The target was the bacterial molybdopterin-guanine dinucleotide biosynthesis protein MobB / molybdopterin molybdenumtransferase.

Target sequence: MTKTIPLLGFVAYSGTGKTTLLEKIIPLLNEKQIQVGLIKHAHHNFDIDIPGKDSYRLRKAGAQQVLIASNTRQALIIENQNIEKEPDLDQCLKSLQTDKLDLILVEGFKHAAYPKIEINRSDHPQPFIYPDDSNVIAVISDIELTLPKKLPSLNMNNPDEIIAFILSYIKAFK

Starting minibinder sequence: MEEIGSIKPEGKIPGAEFEVILLRKKGKLHLEVWYRKKGKKRGYRVNFNESAIKVLSKLFTPEQIAEVLKELYEKLKEAEQ

The two are predicted to dock like this:
């Protein structure tokens, strides 16, 4: 049962356009028949549920896990018992139904060891990440970069180049 | 991207080896700044506008910025020959 599925992160400083880029590339991956999952590390308390809904009320009453299901989607909410522990990427993976996925995209978990693509922009004066993170396997930028020989530079304005890189990464994971 | 010139100025961090590179593409200037602090390499690549001022101010004193800009200007003049 344990299917090894490639993980690929996107790392960037806030405001670099990471979400906007992912919104462009996910549909392109779908066109290539790549089924994509997503894991996001949220650093702040969050709630997807709406106050007043039955699920919200029962969760606040103490339900530790709530599954909402319809013919179109499922949503699972799990209340963490140990709020002092940061989320663990491996545990998050166990919560996904991975048997029908080809790729899992990861946002956050910057200290975890998994392959990452850095996004850097010339109008955002933030340092490169790759010099301090050996898990960075490519850099996406709005301009041409001179990078170490083993580190590909990808054009933010050329989604086909980015998709080709991701497809090659998935293939090599076989 | 065309490298106009490279300099190795003094910066705020004692003992750090700074490298500042002026680059050009399609008539627009860009700035790269590299340095090492306690063995770790740091680098920036930004447009040569307010973003460059922010990077320079972070890493150099006003007097050092003046010297950086003076040296980069000389590199730019040489490249226009």
């Amino acid at each position: 049962m344990t299917k090894t599925i490639p993980l690929l992160g996107f790392v960037a400083y806030s405001g670099t356009g990471k979400t906007t880029l992912l919104e462009k590339i996910i549909p392109l991956l779908n066109e290539k028949q790549i089924q994509v999952g997503l894991i996001k590390h949220a650093h702040h308390n969050f709630d997807i549920d709406i106050p007043g809904k039955d699920s919200y009320r029962l969760r606040k009453a103490g339900a530790q896990q709530v599954l909402i299901a319809s013919n179109t989607r499922q949503a699972l909410i799990i209340e963490n018992q140990n709020i002092e522990k940061e989320p663990d990427l491996d545990q998050c993976l166990k919560s996904l139904q991975t048997d029908k996925l080809d790729l899992i995209l990861v946002e956050g978990f910057k200290h975890a060891a998994y392959p990452k693509i850095e996004i850097n922009r010339s109008d955002h004066p933030q340092p490169f990440i790759y010099p301090d993170d050996s898990n960075v396997i490519a850099v996406i930028s709005d301009i041409e970069l001179t990078l170490p020989k083993k580190l590909p530079s990808l054009n933010m304005n050329n989604p086909d180049e980015i998709i080709a890189f991701i497809l090659s990464y998935i293939k090599a994971f076989k | 991207m065309e490298e106009i010139g490279s300099i190795k100025p003094e910066g705020k961090i004692p003992g750090a080896e700074f490298e500042v590179i002026l680059l050009r593409k399609k008539g627009k200037l860009h700035l790269e700044v590299w340095y090492r602090k306690k063995g770790k390499k740091r680098g920036y690549r930004v447009n040569f506008n307010e973003s460059a001022i922010k990077v320079l101010s972070k890493l150099f004193t006003p007097e050092q910025i003046a010297e950086v800009l003076k040296e980069l200007y000389e590199k730019l003049k040489e490249a226009e020959q």

All structures here were predicted, and every verdict on binding was computed from them, not measured.

The H30A mutant, changed in the binder's third strand, was less likely to bind than the starting design, by the model. The histidine had rested against target I143, and with alanine in its place the binder could not be positioned reliably. A methyl group was probably too short to reach that hydrophobic side chain. The starting sequence remained the working design.

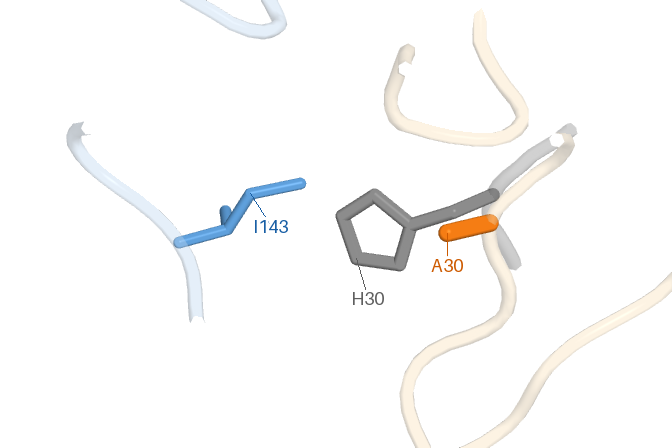
The H30A change beside target I143, with the old side chain in gray, the new one in orange and the target in blue. In every panel, a dashed line is a polar contact in that particular model; a bond that most other predictions lack is treated as absent in the text.

V46Y, in the binder's fourth strand, underperformed in silico. Valine had fitted against S122 and P125 in a target loop, whereas the tyrosine mutant gave no dependable complex. The aromatic ring may have been too large for a site that suited a compact, nonpolar group, and the change was dropped.

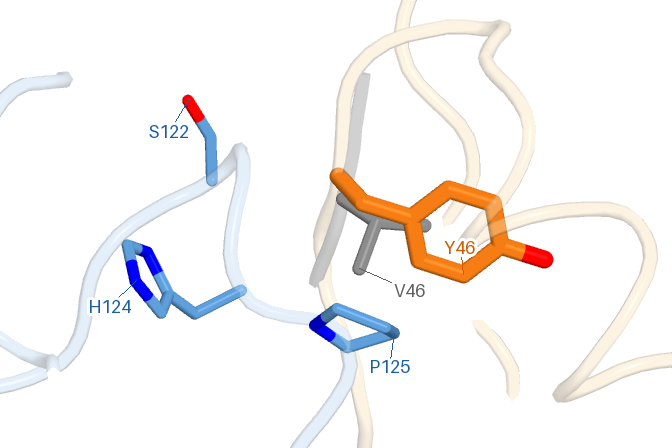
V46Y laid onto the earlier design's pose, with target S122, H124 and P125.

With V46Q at the same position, the design was expected to be a weaker binder. Its placement was uncertain, so nothing could be identified as replacing valine's contacts with target S122 and P125. Glutamine is longer, more polar and less inclined to form a strand, any of which could have mattered. Valine stayed.

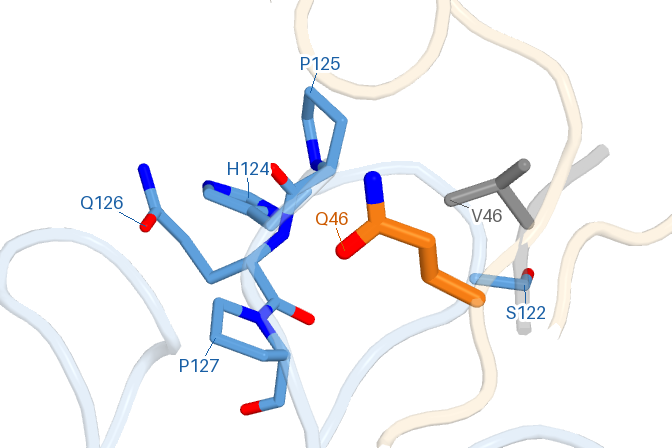
V46Q superimposed on the earlier design's pose, near target S122, H124, P125, Q126 and P127.

When W34L was made in the binder's third strand, the modelled interface deteriorated. Tryptophan had lain against target F128, and the mutant had no convincing bound arrangement. Leucine is also hydrophobic, which suggested that the reach or broad aromatic surface of the indole was what counted. The working design kept tryptophan.

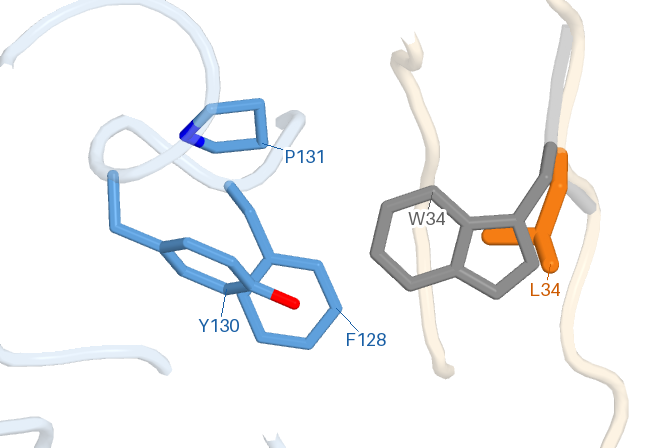
W34L laid onto the earlier design's pose, with target F128, Y130 and P131.

R45K, in the fourth strand, made the design less likely to bind, by the model. Arginine had touched target F128, I143 and L145 while hydrogen bonding to the backbone of E144. Lysine preserved the charge but yielded no trustworthy complex, so positive charge alone did not seem to satisfy this site. The change was set aside.

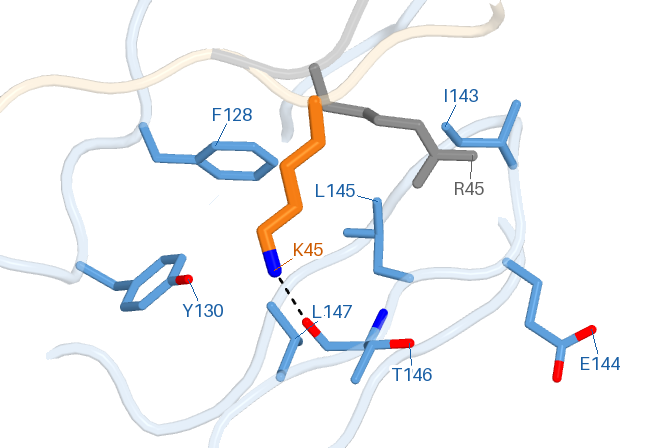
R45K among target F128, Y130 and the stretch from I143 to L147.

The M1R mutant, changed in the loop at the binder's N terminus, underperformed in silico. Methionine had only grazed target I143 and E144, and the arginine mutant could not be placed with confidence. Such marginal contacts did not explain the result. Methionine was retained.

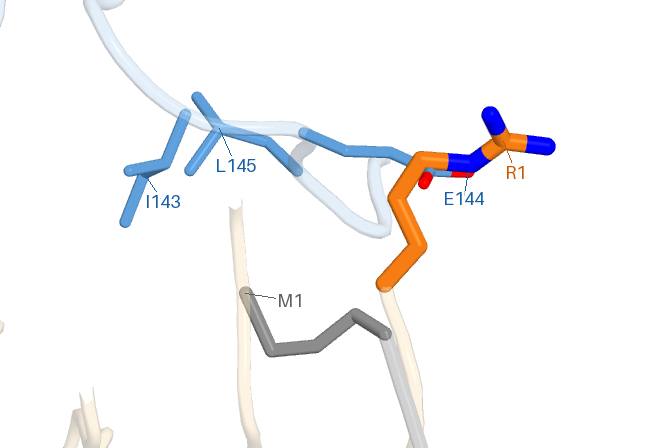
M1R superimposed on the earlier design's pose, near target I143, E144 and L145.

With N47P in the fourth strand, the modelled interface improved. Asparagine had sat against target S122, hydrogen bonding to it both backbone to backbone and through a side chain. Proline kept the close contact but gave up those bonds. Elsewhere, binder S51 gained a hydrogen bond to the backbone of target S122, and binder R42 met target P127. Proline restricts the backbone, and may have held this segment in a shape that favored its neighbors' contacts. This mutant became the working design.

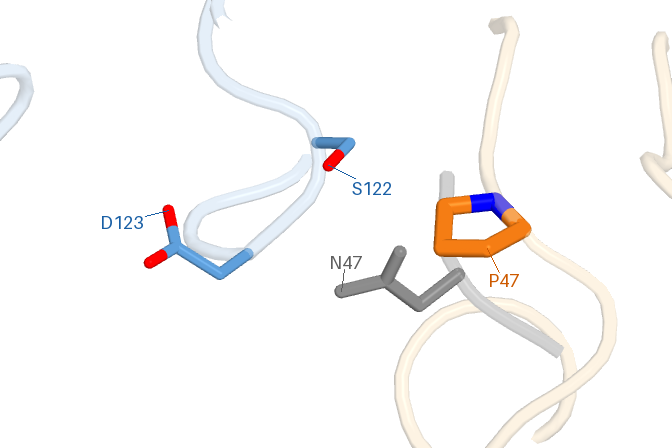
N47P beside target S122 and D123.

K40Q, in the fourth strand of the new working design, was expected to give a much weaker binder. Lysine had lain against target D132, and no reliable complex emerged with glutamine. Removing a positive charge beside an aspartate could have cost some attraction, although no salt bridge had been modelled between them. The change was not kept.

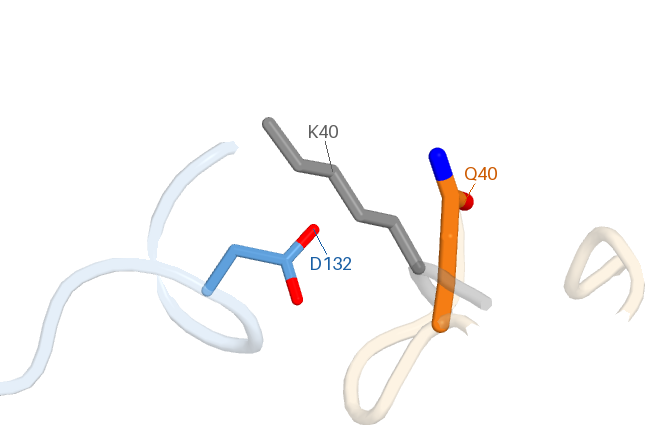
K40Q laid onto the earlier design's pose, with target D132.

The R45Q mutant outperformed the working design in silico by a wide margin. Glutamine preserved arginine's contacts with target F128 and L145, added one with T146, and hydrogen bonded to the backbone of T146 instead of E144. Binder K25 exchanged its salt bridge and close contact with target E144 for hydrogen bonds to that residue's backbone and to T146, while binder K26 took up a salt bridge with E144. A shorter, neutral amide apparently matched this loop better and let the nearby lysines settle around it. R45Q was carried forward with N47P.

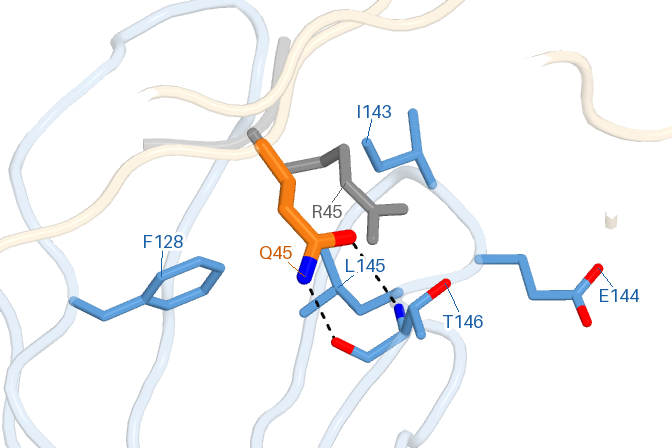
R45Q with target F128, I143, E144, L145 and T146.

P47T left the design far less likely to bind, by the model. In the working design, proline touched both S122 and I143 of the target, but with threonine the binder found no well-defined position. Threonine, like the original asparagine, can donate hydrogen bonds, yet both ranked below proline. The ring's rigidity or nonpolar surface therefore seemed more valuable here, and proline stayed.

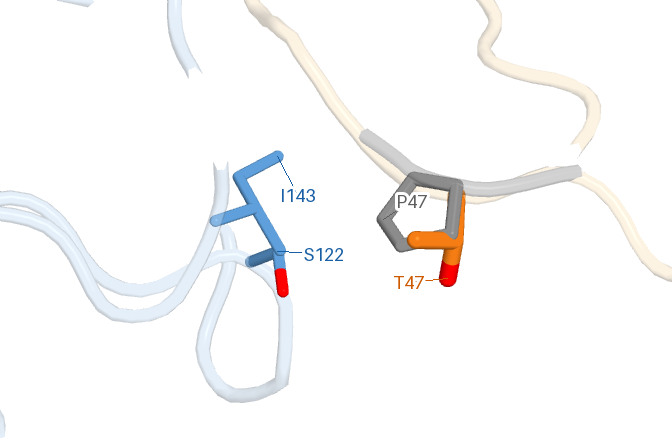
P47T beside target S122 and I143.

With H30Y in the third strand, the design was expected to be a stronger binder. By this stage histidine only brushed target I143, whereas tyrosine lay firmly against it. Together with the alanine result, this suggested that the position rewarded a side chain large enough to cover the isoleucine. H30Y joined the working design.

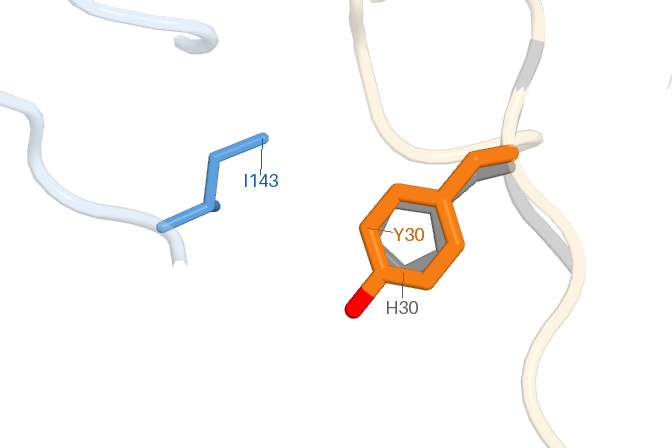
H30Y beside target I143.

K40Q, repeated on the design now carrying Q45 and Y30, performed about the same as the working design in silico. Glutamine contacted target D132 just as lysine had, so the charge was not essential in this setting. The interface may have gained enough support elsewhere to tolerate a change that had earlier been costly. With no advantage to glutamine, lysine remained.

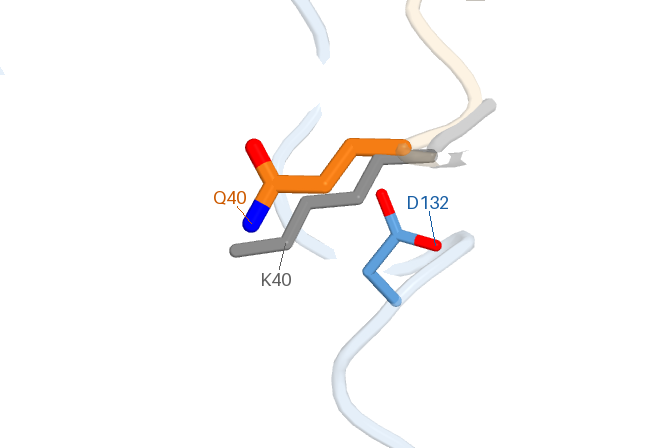
K40Q next to target D132.

On making Y44L in the fourth strand, the modelled interface deteriorated sharply. Tyrosine had stretched along target P125, Q126 and P127, and leucine touched the same residues, so the contact partners alone did not explain the loss. Flat aromatic rings often stack favorably against prolines, and a branched aliphatic group may have been a poor substitute. Tyrosine was kept.

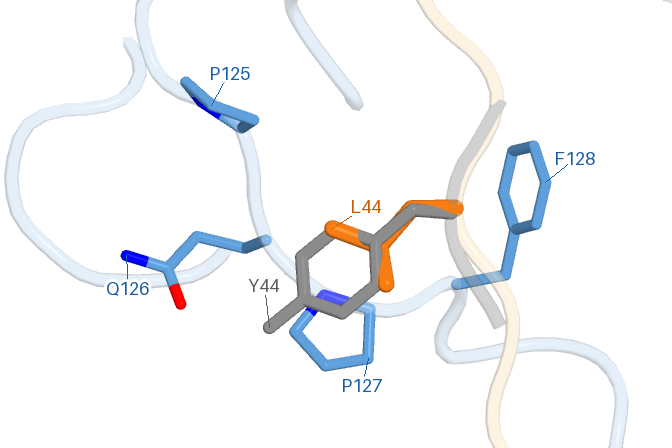
Y44L with target P125, Q126, P127 and F128.

The V46N mutant was far less likely to bind, by the model. Valine had been seated against target S122, while asparagine made only glancing contact with S122, P125 and I143. Asparagine is close to valine in size, so bulk could not account for every loss at this position. The tyrosine, glutamine and asparagine results together pointed to a preference for a compact, nonpolar, beta-branched residue, and valine again stayed.

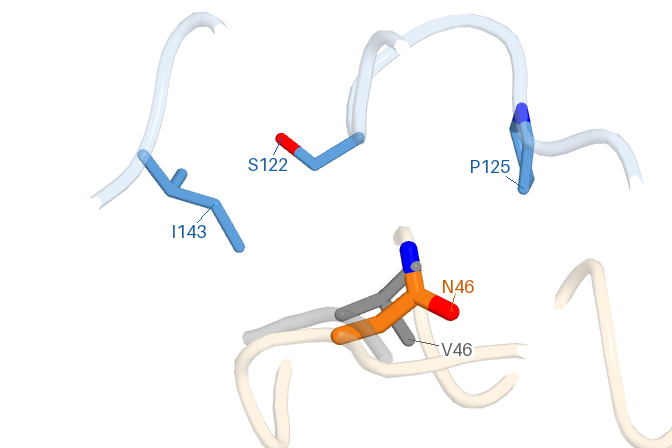
V46N with target S122, P125 and I143.

K41L, in the fourth strand, left predicted binding essentially unchanged. Lysine had touched target P131 and used its backbone to hydrogen bond with D132. Leucine maintained the P131 contact without that bond. Either the bond contributed little or leucine's nonpolar surface made up for it. The working design continued with lysine.

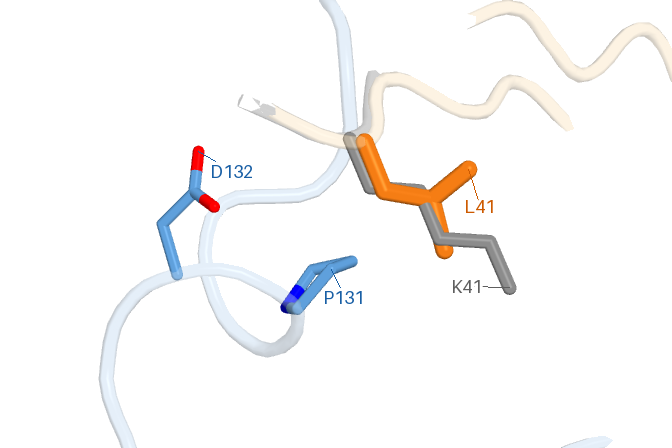
K41L beside target P131 and D132.

The Q45T mutant underperformed badly in silico. Threonine still met target F128 and L145, but lost glutamine's contact with T146 and the hydrogen bond to its backbone. Binder K25 gave up its hydrogen bonds and returned to a salt bridge with target E144, while binder K26 lost its own bridge. This reversal suggested that a neutral polar group was not enough, and that the side chain also needed the length and geometry to reach the T146 backbone. Glutamine was retained.

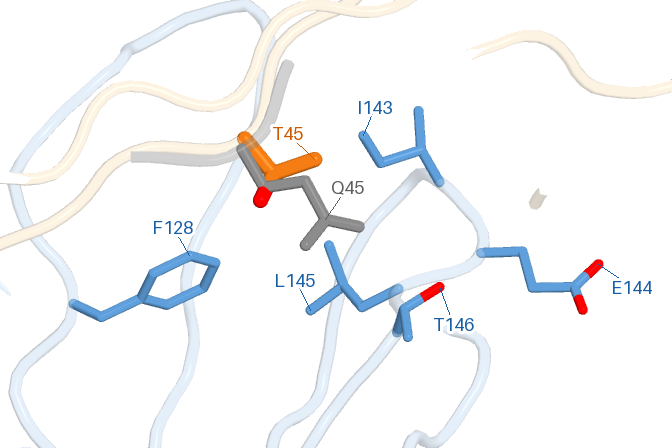
Q45T with target F128, I143, E144, L145 and T146.

S51E, in the binder's first helix, was expected to produce a much weaker binder. Serine had hydrogen bonded to the backbone of target S122. Glutamate instead lay against target D123, and binder K54 lost its contact with target P125. Replacing a small hydrogen bond donor with a carboxylate next to an aspartate plausibly added repulsion to the cost of the lost bond. The change was discarded.

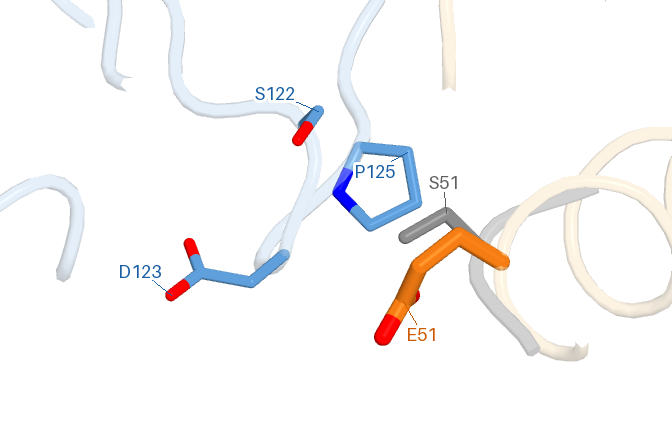
S51E with target S122, D123 and P125.

The best design of the series carried H30Y, R45Q and N47P, and it far outperformed the starting design in silico, with a confidently predicted interface.

Final minibinder sequence: MEEIGSIKPEGKIPGAEFEVILLRKKGKLYLEVWYRKKGKKRGYQVPFNESAIKVLSKLFTPEQIAEVLKELYEKLKEAEQ

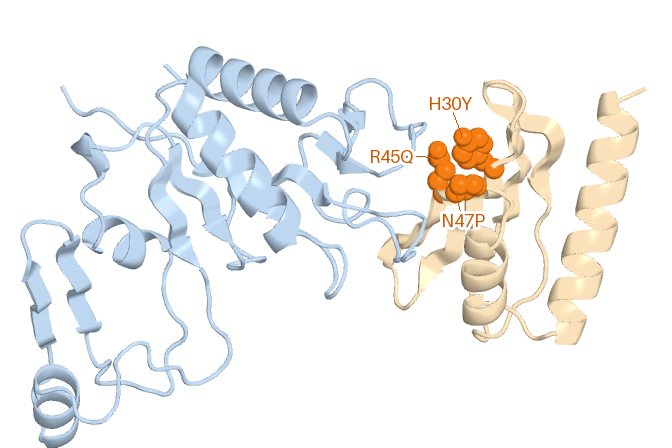
The whole final complex, with the target in pale blue, the binder in pale orange and the side chains that differ from the start as orange spheres.

The predictions favored a binder that laid its fourth strand along the target's loops, with binder G43 bonded backbone to backbone with target F128. Around this strand they preferred aromatic side chains over the target's nonpolar residues: binder Y30 on I143, W34 on F128 and P131, and Y44 along P125 to P127. Near target S122 they favored compact residues, namely a nonpolar valine at binder position 46, a rigid proline at 47 and a small hydrogen bond donor at 51. At position 45 they preferred glutamine, which reached the backbone of target T146 while binder K25 and K26 engaged the same loop.

Binder position 41 accepted leucine, and position 40 tolerated glutamine only in the more developed design, leaving lysine the safer choice beside target D132. The predictions disfavored trading the aromatic rings for smaller aliphatic groups, bulky or polar residues at 46, lysine or threonine at 45, threonine at 47, arginine at the N terminus, and an acidic side chain at 51 facing target D123.